# Substitutions in a minibinder against an archaeal hydrolase

The target is L-2-amino-thiazoline-4-carboxylic acid hydrolase from Hadesarchaea archaeon DG-33-1.

Target sequence: MKRIEELSKEEQDIVRDTTTYMGLAMAYRERYGDESLEVLRSFGEKMSTKIGNELKQKGIKGSGVEDLRKMNDLQTEDFPDETFKYEVEANKLRIIREVPSLCPMILVSKELNIPLRTVCENLAFPQFHAIMKTVNPNVKHTCIEISEQRCVHDLEI

Starting minibinder, 71 residues: MDIRKILAAIFKIFANGRNPDEVDEAIEVLLKVVEKLAKESDDEDQREQYQILAEFLRSLLKARRRRREEE

Co-folded model of the target and the binder:
């Protein structure tokens, strides 16, 4: 996995901004409750919905499993070193991400010293679900496996 | 004012906050400062950073009000 200084300037800015807002949300949570995390999730969902609607204009015309796969390909084209494998069924897409993948969520988790699942539950998962809902509003997302080496996600329609 | 100093002030309020009403007032004061800085900033990147922070603080106040109304 790359260190933060090995990232592009744009990638470094994204990691720093994300870490800052996740850190603010966690500092608030320690004393006042989960409102900050709710706001963080909602903000990410709004931005991700906008991104998903923009990406759909690049050739996503349906709402099936193959269209969900296309959305994942489009959303991840900025990370060309990421490795994705797909297992396709009639109503389900399994997405398997393995090393040598770069994952900003791992960098945020390490910087703040909080569990990776906590970071993903408030950042990556709601954002991913929101993008995929732009393809199919009924899609259900489940994280099957999460670790620094790989993660596995199911999208069911 | 440097956005890092504003962020440090917000961290301090959250870490050392007092009763809920005092926290709301502090967030409201900081929101007004951030909104003014966003409006006055000549640097597009800095202006965007202030706008994002302002939206976060504004949304936080709204969520806090909603929770109190549910009680």

Every structure and outcome here is computed, with a prediction model's score judging each design in place of an experiment.

## L53A/F56A

What happens when two bulky residues on the binder's third helix shrink to alanine? Neither has assignable contacts, because the starting design has no reliable placement on the target.

The result is a poorer predicted binder. It cannot be placed either, so contacts offer no explanation, and the start remains the baseline.

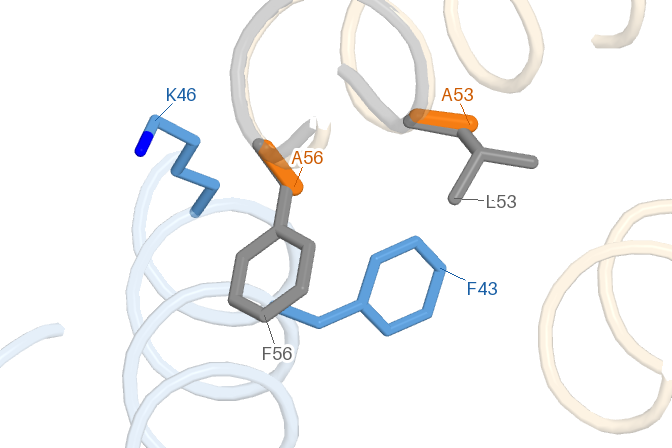
L53A/F56A near target F43 and K46, with the old binder laid onto the new pose, old side chains in gray, new ones in orange and target residues in blue. Here and below, any dashes link polar atoms that lie close in one sampled model; the discussion ignores those that don't recur across predictions.

## F11T/F14P

How do threonine and proline fare in place of two phenylalanines on helix 1, likewise without established partners?

This design underperforms in silico, and its position stays uncertain. Proline tends to disrupt helices and both substitutions remove aromatic surface, so either could be responsible.

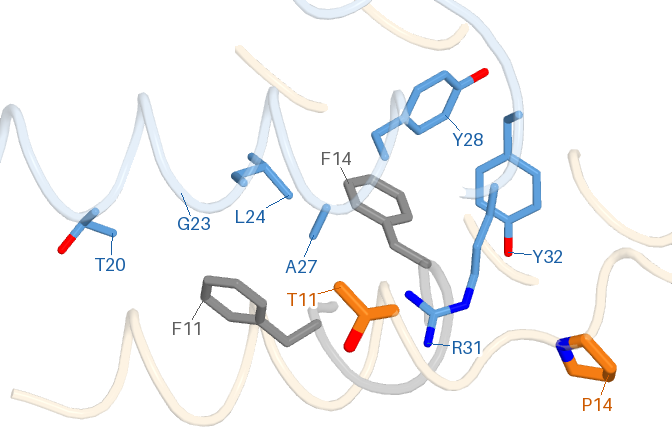
F11T/F14P beside target residues including L24, A27, Y28 and Y32.

## A8D/L53A

What if L53A is paired with an aspartate at binder position 8, where the alanine also has no defined contacts?

Predicted binding is stronger, and this becomes the baseline. The binder now takes a definite position, with the backbone of A53 hydrogen bonding to target Y21, while D8 has no consistent partner. A small residue at 53 may let helix 3 approach Y21, but L53A also appeared in a losing pair, and neither substitution can take sole credit.

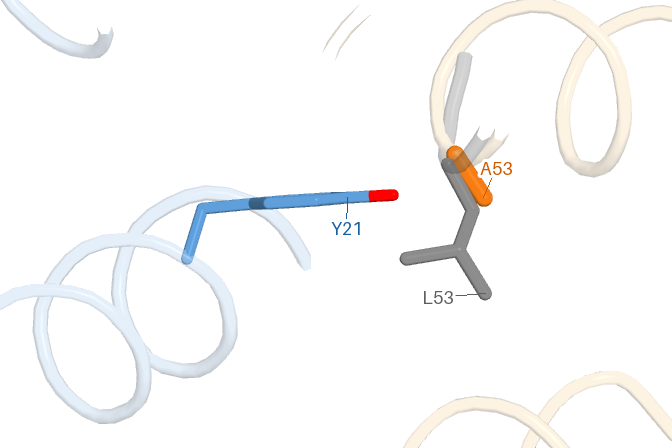
L53A next to target Y21.

## F14L/I52W

Binder F14 rests against target L24, A27 and Y28, and binder I52 against target Y21 and F43. What comes of removing a ring at the first site and adding a large one at the second?

The design is far inferior by the score and can no longer be placed with confidence. Leucine may underfill one site, or tryptophan may crowd the other.

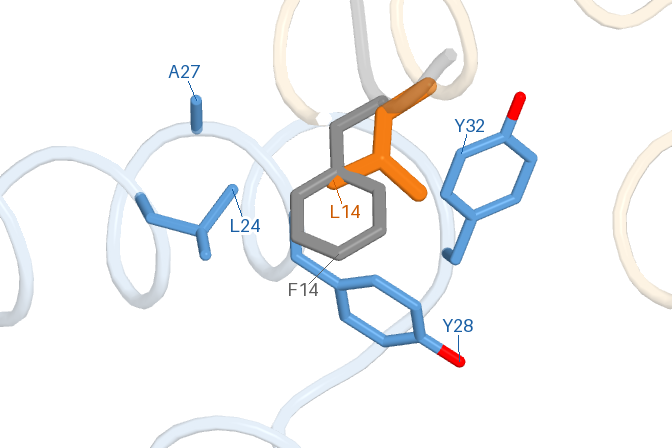
F14L among target L24, A27, Y28 and Y32.

## F11Y/N16E/Q49R

Binder F11 lies against target L24 and A27, while N16 and Q49 only graze target R31 and Y21, respectively. What do an added hydroxyl and two new charges do?

They outperform the baseline in silico by a wide margin, and all three are carried forward. Y11 keeps the same neighbors, E16 makes no lasting contact, and R49 forms a salt bridge with target D17. Further bridges appear from binder R4, E55 and R67 to target D17, K46 and D34, respectively. Charge pairing at D17 is a plausible driver, though this design does not separate the substitutions.

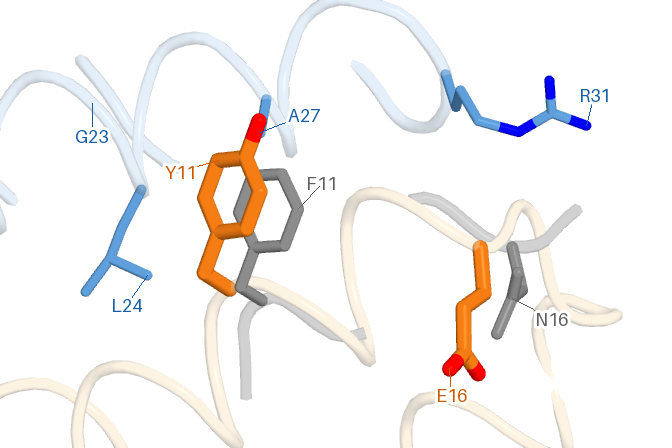
F11Y and N16E with target G23, L24, A27 and R31.

## F14V

Can valine stand in for binder F14, whose ring meets target L24, A27 and Y28?

Predicted binding is much weaker. V14 reaches the same residues but probably covers them less fully, and its branched side chain is less suited to a helix. Elsewhere, binder F56 gains contact with target F43, while binder R4 loses its bonds to target D17 and T20 and sits near the positively charged target R16.

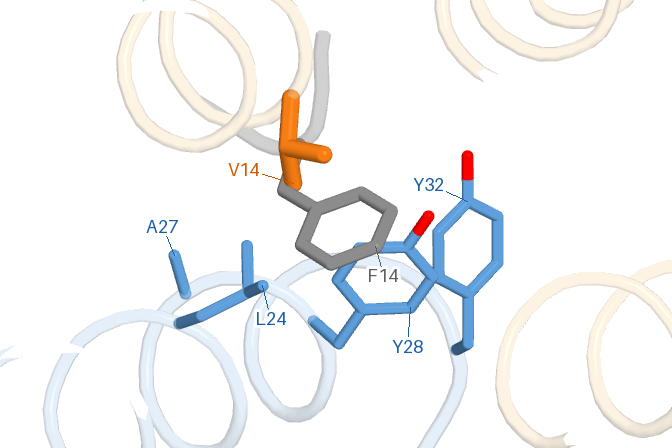
F14V facing target L24, A27, Y28 and Y32.

## F56Y/A63Y/R64W

On helix 3, F56 touches target Y21 and V39, A63 touches target E35, and R64 lies against target Y28 and hydrogen bonds to it. How does more aromatic bulk suit this face?

It makes a far poorer predicted binder. Y56 hydrogen bonds to the backbone of target Y21, Y63 bonds to target E35, and W64 meets target Y28 and Y32 without the old hydrogen bond. The binder also shifts, parting its F14 from target A27 and its R18 and V23 from target Y32. The bigger side chains may gain local contacts at the expense of overall fit.

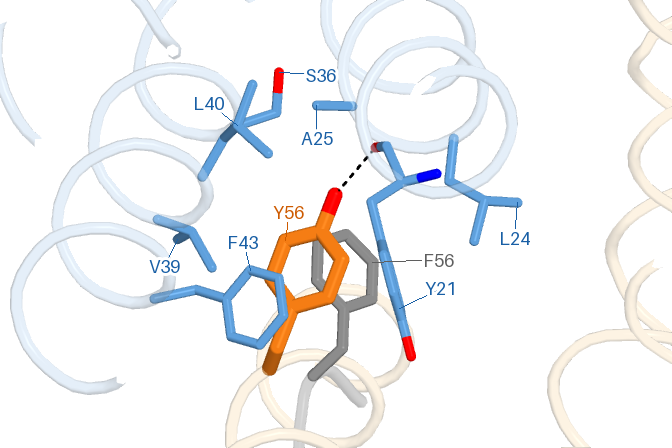
F56Y amid target residues including Y21, V39, L40 and F43.

## I10T

Binder I10 leans on target L24. Does a smaller, polar threonine change anything?

The design is inferior by the score. T10 still touches L24, but a hydroxyl is probably a poor match for that nonpolar side chain. A distant salt bridge between binder R66 and target E38 also disappears.

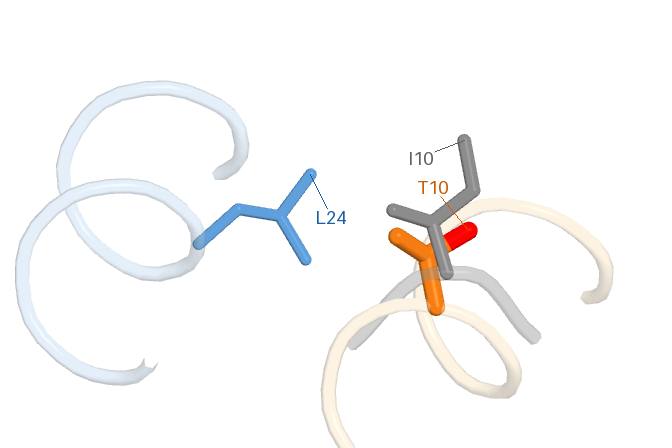
I10T beside target L24.

## I10L

What about leucine, an isomer of isoleucine, at the same contact between binder I10 and target L24?

This design is superior by the score and becomes the baseline. L10 holds the contact, and binder F14 now also reaches target Y32, although binder R4 and R67 lose bonds to target T20 and D34, respectively. Isoleucine and threonine both branch next to the backbone, so leucine's shape and greater liking for helices may seat helix 1 better.

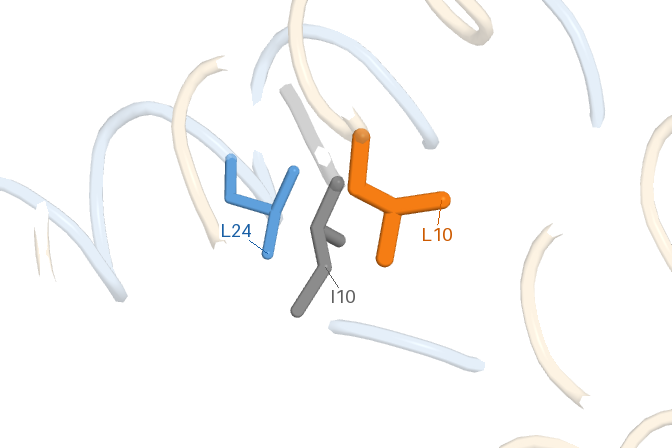
I10L beside target L24.

## R4Y/F14V

Binder R4 bridges to target D17 and touches target T20 and the like-charged R16, while F14 spans target L24, A27, Y28 and Y32. How does tyrosine at 4 combine with valine at 14?

The pair underperforms badly in silico, leaving no dependable placement. F14V was costly alone in an earlier baseline, and removing the arginine's salt bridge may compound the damage.

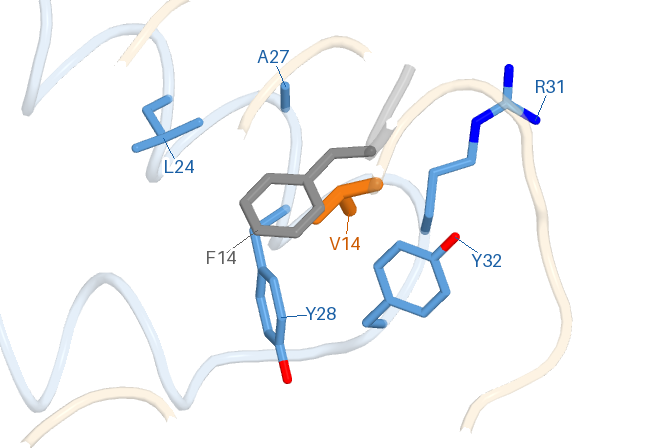
F14V near target L24, A27, Y28, R31 and Y32, with the variant laid onto the earlier design's pose.

## R4Y/R64V

What follows from replacing two binder arginines, R4 with its salt bridge to target D17 and R64 with its hydrogen bond to target Y28?

Predicted binding is far weaker. Y4 and V64 still touch those partners, but without the polar bonds. Helix 3 gains contacts with target Y32, F43 and M47, while others vanish, including binder Y11 with target L24. The missing bonds are a likely cause, though each one's share is unknown.

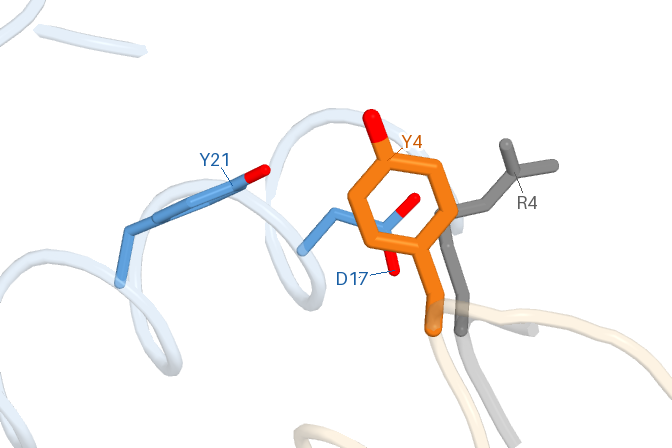
R4Y near target D17 and Y21, with the old binder laid onto the new pose.

## L7M/R49Q

Binder L7 sits against target T20 and Y21, and R49 pairs with target D17. What is the effect of methionine at 7 alongside the original glutamine at 49?

This is a much poorer predicted binder. M7 keeps the leucine's partners, whereas Q49 merely brushes target D17 and Y21. The lost salt bridge is the more obvious suspect, but methionine may contribute.

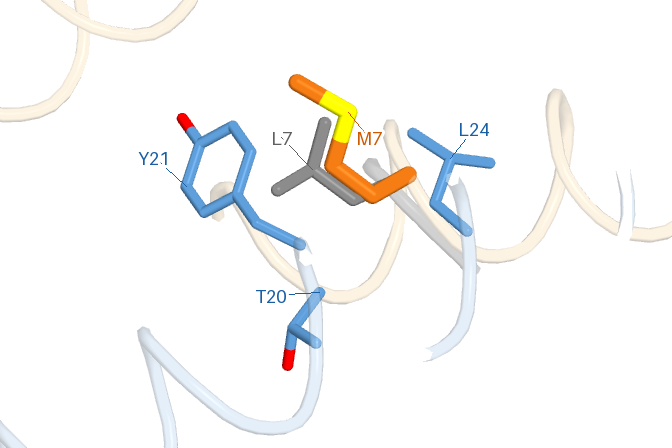
L7M with target T20, Y21 and L24.

## R49Q

And if binder R49, the partner of target D17, becomes glutamine with nothing else changed?

The design is again far inferior by the score. Q49 makes only glancing contact with target Y21, and binder F56 loses touch with target L40. This isolates the value of R49, which most likely comes from offering D17 a positive charge on a long side chain.

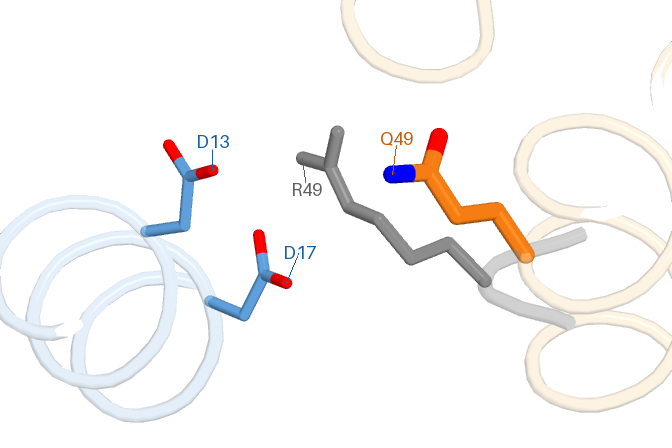
R49Q near target D13 and D17.

## K32A

Binder K32, on helix 2, has no persistent contact with the target. Does changing it to alanine matter?

Predicted binding is much weaker. A32 has no regular partner either, so the contacts do not explain the result. An effect on the binder's own fold or overall charge is possible.

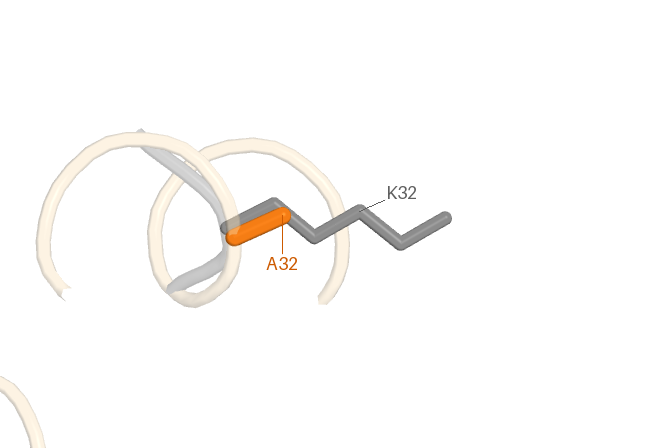
K32A, with no target residue close enough to be drawn.

## L10I/A53E

Binder L10 touches target L24, and the backbone of A53 hydrogen bonds to target Y21. What happens with isoleucine back at 10 and glutamate at 53?

The design underperforms heavily in silico, and its placement becomes uncertain. Earlier designs docked with I10, so suspicion falls mainly on E53, which may be too large beside Y21 or be repelled by target D17. It is not tested alone, however.

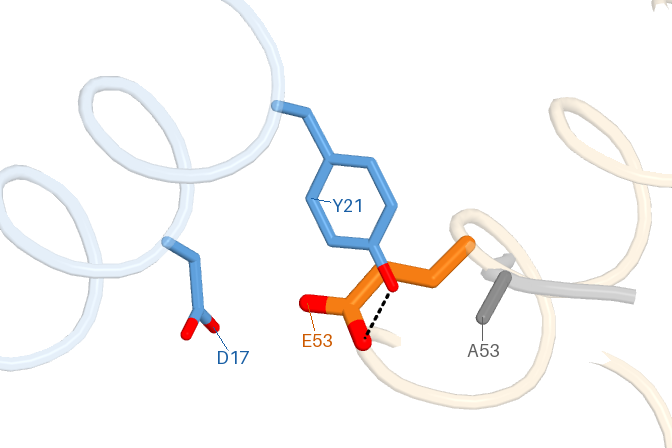
A53E near target D17 and Y21.

## R4E/A15Y/V23S

Binder R4 pairs with target D17, the backbone of A15 hydrogen bonds to target R31, and V23 rests on target Y32. How do a reversed charge, an added ring and a small polar residue fare together?

They give a far poorer predicted binder with no settled position. E4 could repel D17, Y15 could crowd a close backbone approach, and S23 offers less nonpolar surface. These effects cannot be told apart.

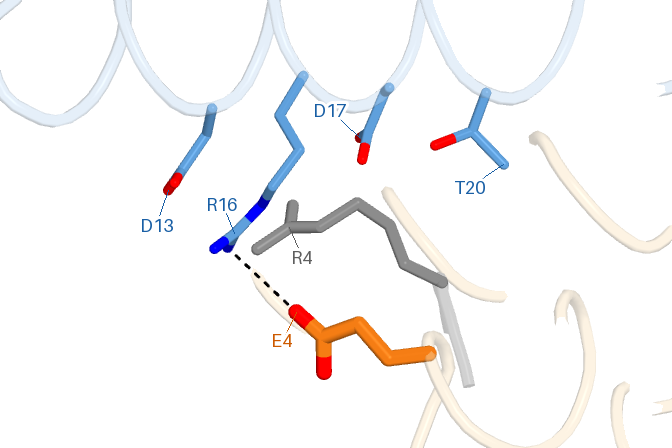
R4E with target D13, R16, D17 and T20.

## The final design and what this target wants

The best design is the baseline established by I10L. It carries A8D/I10L/F11Y/N16E/Q49R/L53A, and its predicted binding is far stronger than the start's, with a confidently modelled interface.

Final sequence: MDIRKILDALYKIFAEGRNPDEVDEAIEVLLKVVEKLAKESDDEDQRERYQIAAEFLRSLLKARRRRREEE

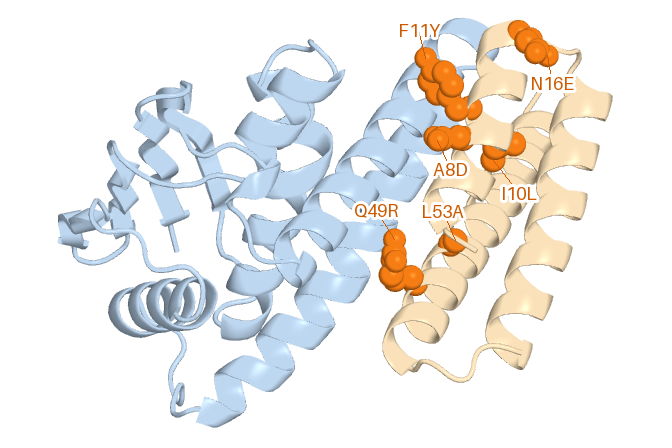
The final complex, with the target in pale blue, the binder in pale orange and side chains that differ from the start as orange spheres.

The predictions favor a binder that lays helices 1 and 3 across the target's helical surface, with a nonpolar center and polar bonds around it. On helix 1, that means leucine at 10 against target L24, and phenylalanine at 14 across target L24, A27, Y28 and Y32, supported by binder L7 and Y11. On helix 3, I52 and F56 cover target Y21, V39, L40 and F43, and a small A53 appears to let the backbone reach Y21, though these positions change only in combinations.

Among the polar contacts, the clearest preference is for arginine at 49 opposite target D17. Combined substitutions also suggest keeping binder R4 for D17 and R64 for target Y28.

The predictions disfavor shrinking binder F14, neutralizing R49, placing threonine at 10, and adding several bulky aromatics to helix 3 at once. They also favor keeping binder K32, so a residue with no steady target contact is not automatically free to change.